Design review: an 82-residue minibinder for a bacterial response regulator receiver protein

Target, a two-component response regulator receiver protein from Bacteria (possibly one domain of it): MNKGYIICVDDEISVLETIQQQLRNEFGESHEIEIANSAEEALALMEEIQNSGHVIEVIITDQVMPGMKGSQFLEEVHKKLPDSIKIMLTGQAGLDSAIHAINYGGLSRYVEKPWNIEELTGDIRFLIEKFRQNLENQHLINELSRKIQELEEQNQKSQQEI
Starting binder, a minibinder of 82 residues: SERRLRTRFINFLIYVKPTLPKSEDELYLGLKEEYPDVTADEAAAIWEIALDGLFGSDDDEDDDEALEAAFDRGYERYLARQ

Receiver domains of this family are switched by phosphorylation in bacterial signaling. The site considered here is formed by two target helices, with a loop and a strand between them. The first helix offers a greasy strip, Leu95, Ala98, Ile99 and Ile102, edged by the polar or charged Asp96, His100, Asn103 and Tyr104. The loop, Gly106 to Ser108, exposes some of its backbone. The strand residues Arg109, Tyr110 and Glu112 follow, and the second helix adds Glu119, Phe126, Leu127 and Lys130. The structures are computer models, and each effect comes from comparing the interface scores a prediction model gave them, so nothing here was measured.

The first step made two substitutions, Arg3Tyr in the binder's helix 1 and Leu67Met in its helix 4. Computed binding was essentially unchanged, and the starting design remained the best design so far. Neither the old nor the new binder was placed reliably on the target, so no contacts can be assigned to either residue. The step therefore says little about what positions 3 and 67 do in a well-defined interface.

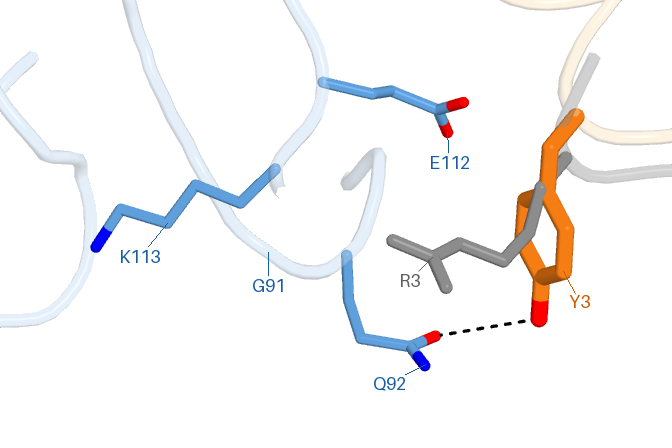
Arg3Tyr on the binder, with the old side chain in gray, the new one in orange and target residues Gly91, Gln92, Glu112 and Lys113 in blue. Throughout, dashed lines are the polar contacts of just the one model drawn; the text follows the consensus of the predictions, so the two can differ.

The second step combined Pro18Gln, at the end of helix 1, with Glu34Tyr in helix 2. The pair was predicted to strengthen binding by a large margin, and it was carried forward as the best design so far. The model now placed the binder with confidence. The Gln18 side chain hydrogen-bonded to the backbone of target Gly106 and Leu107 and rested against Leu107, while Tyr34 lay against Phe126 and Lys130. A likely reason is that polar glutamine can satisfy exposed loop backbone in a way proline's side chain cannot. The two substitutions were made together, so their shares of the gain are unknown.

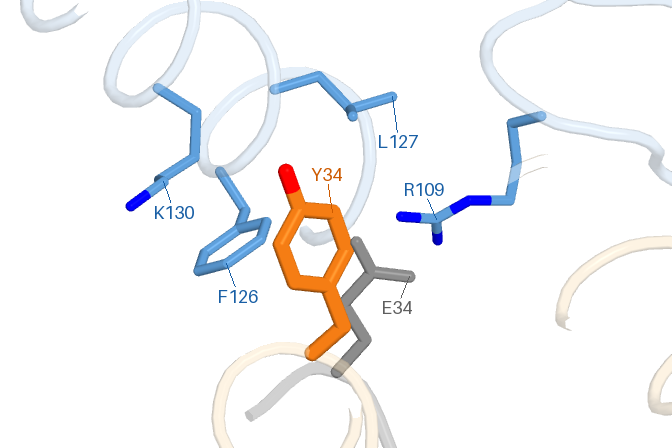
Glu34Tyr on the binder, with the old binder laid onto the new pose, near target residues Arg109, Phe126, Leu127 and Lys130.

The third step was a single substitution next door, Thr19Asn. It was computed to be favorable, a plain gain, and was kept. Yet neither Thr19 nor Asn19 held a steady contact with the target. The differences appeared elsewhere: binder Leu13 now packed against Ile102, and binder Asp64 met His100 with a hydrogen bond and packing. Those contacts accompany the gain, but nothing at position 19 itself explains it.

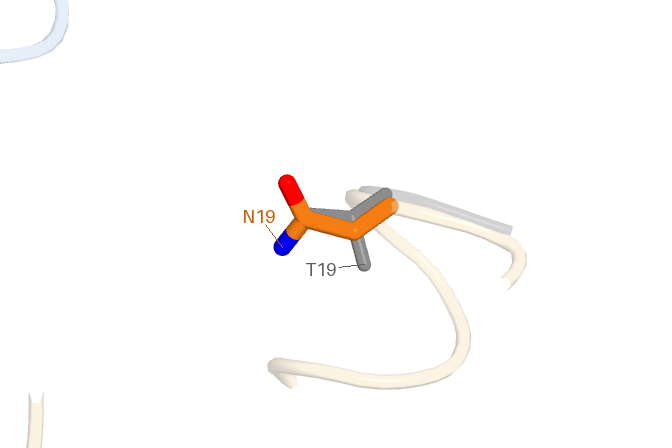
Thr19Asn on the binder, where no target residue is close enough to be drawn.

The fourth step paired Ile14Ala in helix 1 with Asp63Met in helix 4. Computed binding went up, again plainly, and both substitutions joined the best design so far. Ile14 had touched Ile102, Leu107, Ser108, Arg109 and Tyr110; Ala14 kept only Ile102. Asp63 had made just slight contact with Asn103 and Tyr104, whereas Met63 packed against both and its backbone hydrogen-bonded to Asn103. Nearby, Arg6 gained packing on Leu95 and Ile10 gained packing on Ala98, while the Gln18 side chain exchanged its bond to the Leu107 backbone for one to Ser108. Since position 14 lost contacts, the larger, uncharged side chain at 63 may account for part of the gain, but the pair was not separated.

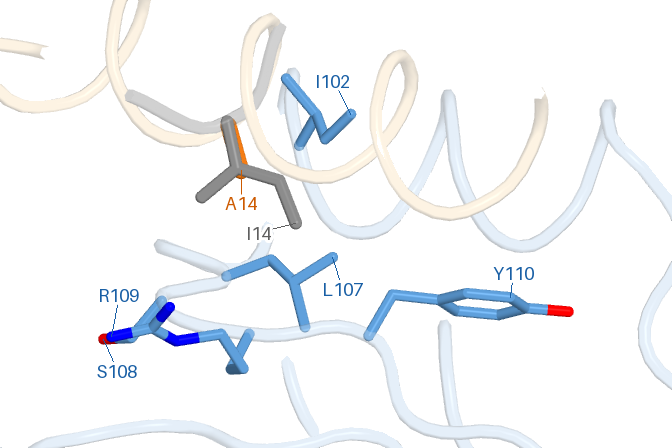
Ile14Ala on the binder, near target residues Ile102, Leu107, Ser108, Arg109 and Tyr110.

The fifth step changed one residue in helix 4, Asp64His. It was expected to hurt binding, by a plain amount, and Asp64 was retained. Asp64 had packed on Ile99, His100 and Tyr104 and hydrogen-bonded to His100 and Asn103. His64 turned to Asp96 instead, bonding to its side chain and backbone, and still packed on Ile99 and His100. The new bonds did not make up for the change. Losing a negative charge beside His100 and Asn103 is a plausible reason.

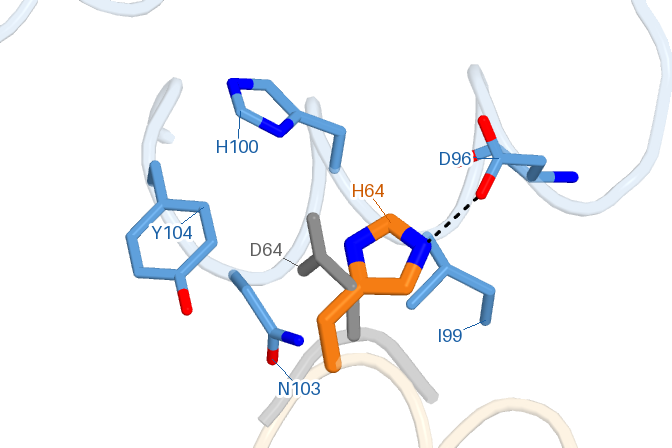
Asp64His on the binder, near target residues Asp96, Ile99, His100, Asn103 and Tyr104.

The sixth step tried Asp64His again, now together with Met63Leu. The combination was predicted to weaken binding greatly, so the best design so far stood. Leu63 gave up the packing on Asn103 and Tyr104, and the backbone bond to Asn103, for a contact with Ile99. His64 kept only Ile99 and a hydrogen bond to Asp96. Because His64 alone had cost less, Leu63 probably added to the loss, which suggests that a greasy side chain at 63 is not enough unless it also reaches Asn103 and Tyr104.

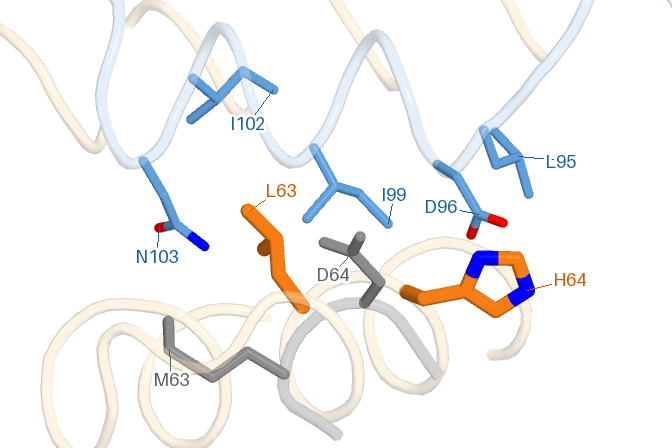
Asp64His and Met63Leu on the binder, with the old binder laid onto the new pose, near target residues Leu95, Asp96, Ile99, Ile102 and Asn103.

The seventh step joined Gln18Asn with Phe71Leu, the latter in helix 4. Computed binding hardly moved, and neither substitution was adopted. Gln18 had bonded to the Gly106 backbone and to Ser108, while the shorter Asn18 bonded to the Leu107 backbone. Phe71 and Leu71 both packed on Leu95. Some packing by Arg6, Leu13 and Ala14 disappeared, without a clear cost. Asparagine has the same amide group as glutamine, which may be why the loop accepted it.

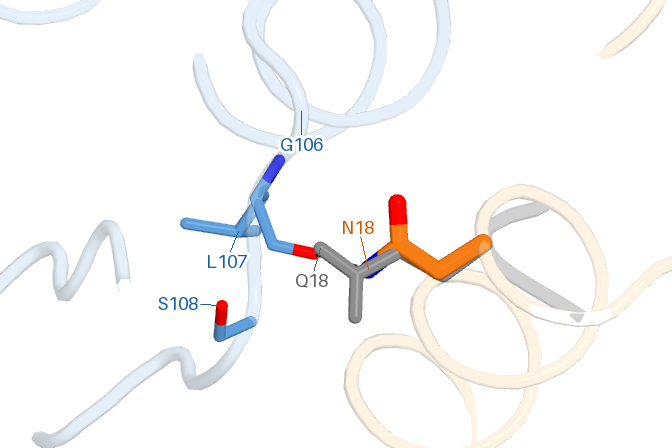
Gln18Asn on the binder, near target residues Gly106, Leu107 and Ser108.

The eighth step made two substitutions in helix 1, Ala14Gly and Lys17Thr. Together they were computed to be strongly unfavorable, and the best design so far was left as it was. Ala14 had packed on Ile102, which Gly14 scarcely reached. Lys17 had lain along Ile102 and Asn103, and Thr17 kept only Ile102. The Gln18 contacts with Ser108 went too. Lost side-chain bulk over Ile102 and Asn103 is the likeliest reason, though the step cannot say which position mattered more.

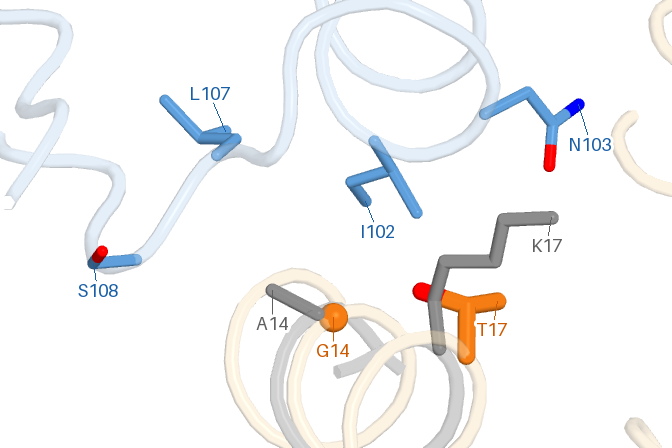
Lys17Thr and Ala14Gly on the binder, near target residues Ile102, Asn103, Leu107 and Ser108.

The ninth step was Tyr35Trp, in the loop after helix 2. It was predicted to leave binding about where it was, and Tyr35 stayed. Tyr35 had both packed on Arg109 and hydrogen-bonded to it; Trp35 kept the packing and lost the bond. Another broad aromatic ring against the arginine may have been an adequate replacement.

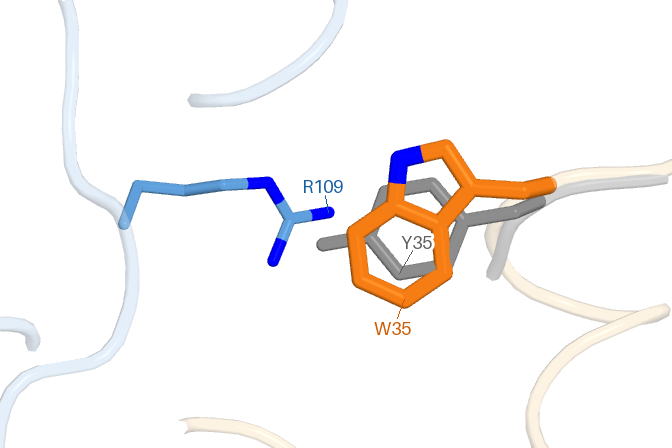
Tyr35Trp on the binder, near target residue Arg109.

The tenth step combined Leu27Gln in helix 2 with Leu67Tyr in helix 4. Computed binding went down sharply, and both were dropped. Position 27 had no steady contact with the target before or after. Leu67 had packed on Ile99, while Tyr67 only grazed Ile99, Asn103 and Tyr104. Three neighboring contacts also vanished: Leu13 on Ile102, the Met63 backbone bond to Asn103, and Asp64 on Ile99. A bulkier, more polar side chain probably fits poorly against Ile99, but a contribution from Gln27 cannot be excluded.

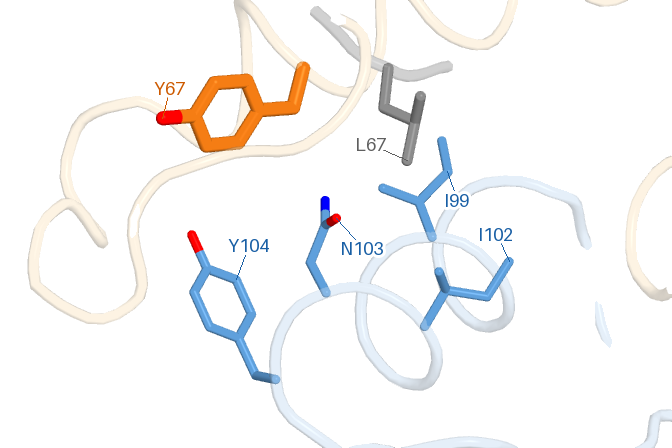
Leu67Tyr on the binder, near target residues Ile99, Ile102, Asn103 and Tyr104.

The eleventh step brought together Tyr34Thr and Glu68Arg. The effect was computed to be negligible, and the best design so far did not change. Thr34 kept only faint contact with Arg109 and Phe126, where Tyr34 had packed on Phe126 and Lys130. Glu68 had packed on Leu95 and Asp96; Arg68 still packed on Leu95 and formed a salt bridge with Asp96. Tyr35 lost its contacts with Arg109. The opposite charges of Arg68 and Asp96 may have offset what was lost elsewhere.

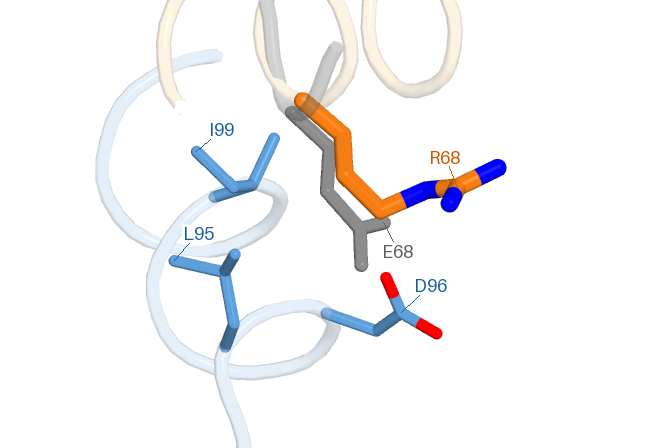
Glu68Arg on the binder, near target residues Leu95, Asp96 and Ile99.

The twelfth step was the conservative Glu33Asp in helix 2. No real change in binding was predicted, and Glu33 was kept. Both residues formed a salt bridge with Lys130, and the retained negative charge plausibly explains the tie.

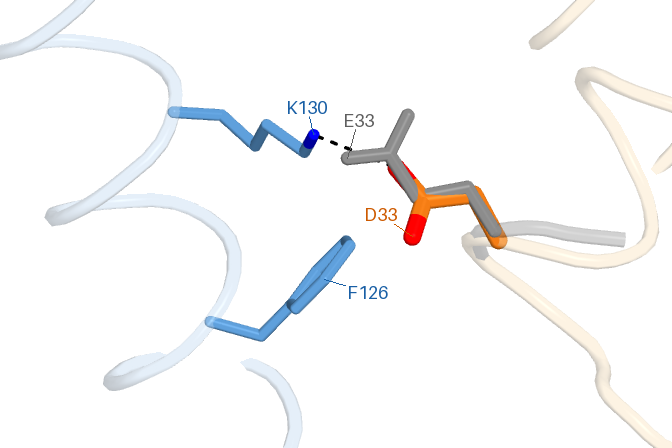
Glu33Asp on the binder, near target residues Phe126 and Lys130.

The thirteenth step paired Tyr35Asn with Glu68Leu. Again the computed effect was close to nil, and neither was taken up. Asn35 lost all steady contact with the target, including Arg109. Leu68 packed on Leu95 and Ile99 in place of Leu95 and Asp96, a greasy match that may have helped to balance the loss. Tyr34 also shifted, gaining hydrogen bonds around Gly122 and Asp123 and leaving Lys130.

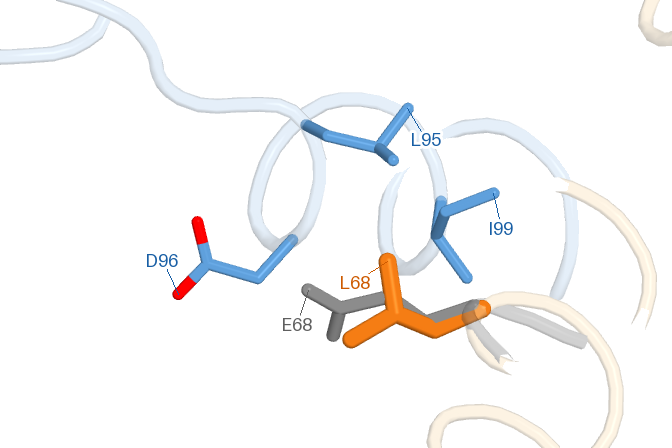
Glu68Leu on the binder, near target residues Leu95, Asp96 and Ile99.

The fourteenth step combined Arg6Lys in helix 1 with Leu67Arg in helix 4. It was expected to hurt binding badly, and the best design so far held. Arg6 had packed on Leu95; Lys6 bonded to the Ala93 backbone instead. Leu67 had packed on Ile99, while Arg67 hydrogen-bonded to Tyr104. Leu13 again lost Ile102, and Met63 its backbone bond to Asn103. Putting a charge where a greasy side chain had met Ile99 is a reasonable explanation, although Lys6 may have contributed.

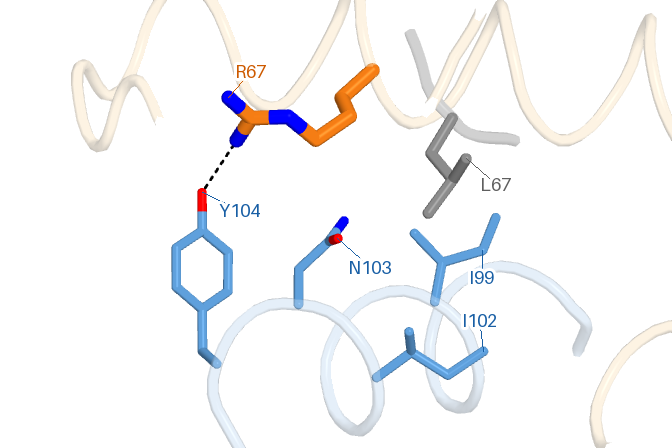
Leu67Arg on the binder, near target residues Ile99, Ile102, Asn103 and Tyr104.

The fifteenth step placed Ile10Phe in helix 1 alongside Tyr35Trp. The pair was predicted to weaken binding severely, and it was rejected. Ile10 had packed on Leu95, Ala98 and Tyr110; Phe10 lost Leu95. Packing by Arg6, Leu13 and Ala14 on the first target helix was lost as well. Trp35 had been neutral alone, so Phe10 is the probable cause, perhaps because its ring is too large for the space.

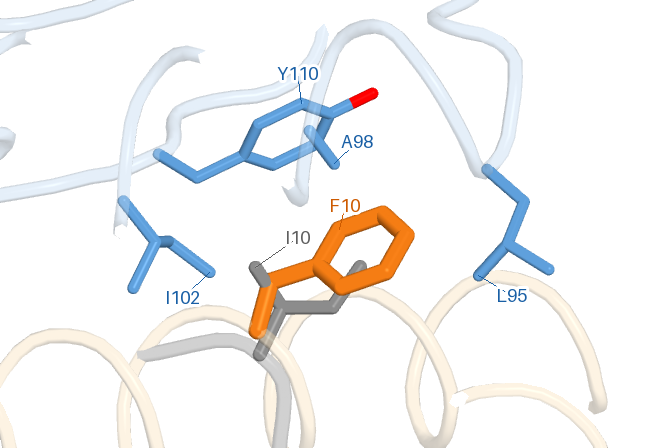
Ile10Phe on the binder, near target residues Leu95, Ala98, Ile102 and Tyr110.

The overall best is therefore the design from the fourth step, which carries Ile14Ala, Pro18Gln, Thr19Asn, Glu34Tyr and Asp63Met. Its computed binding is far better than that of the starting design.

Final binder: SERRLRTRFINFLAYVKQNLPKSEDELYLGLKEYYPDVTADEAAAIWEIALDGLFGSDDDEDMDEALEAAFDRGYERYLARQ

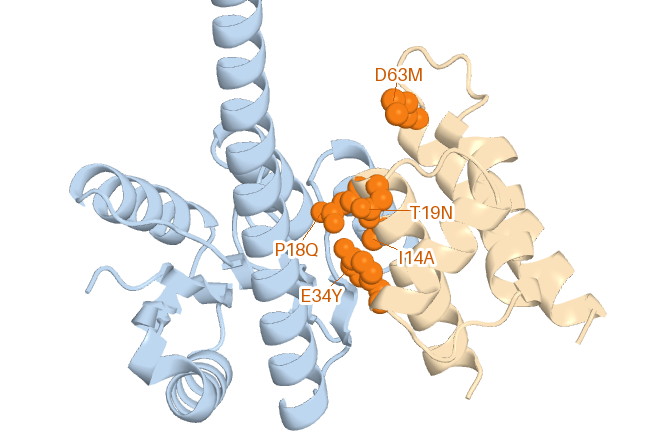
The whole final complex, with the target in pale blue, the binder in pale orange and the side chains that differ from the start as orange spheres.

For this target, the predictions favor a binder whose helices 1 and 4 cover the greasy strip from Leu95 to Ile102. Position 10 wants isoleucine rather than phenylalanine. Position 14 wants something small, but alanine rather than glycine, and position 17 seems to want lysine's length; both points come from paired substitutions. Position 67 wants a greasy side chain of leucine's size, since tyrosine and arginine each accompanied large losses. At the polar edge, position 63 favors methionine over aspartate or leucine, with some doubt because it was never tested alone, and position 64 favors aspartate over histidine. Position 18 wants an amide side chain facing the loop, either glutamine or asparagine.

The rim looks more forgiving. Position 33 needs a negative charge for Lys130, and either acid serves. Positions 34, 35, 68 and 71 tolerated the changes tried, though mostly in pairs that could hide opposing effects. Asn19 is worth keeping even though its benefit is unexplained. Arg3, which forms a salt bridge with Glu112 in the final model, was not tested once the pose was settled. What to avoid, on these predictions, is extra bulk at position 10, polar or charged groups against Ile99 at position 67, and trimming helix 1 where it covers Ile102 and Asn103.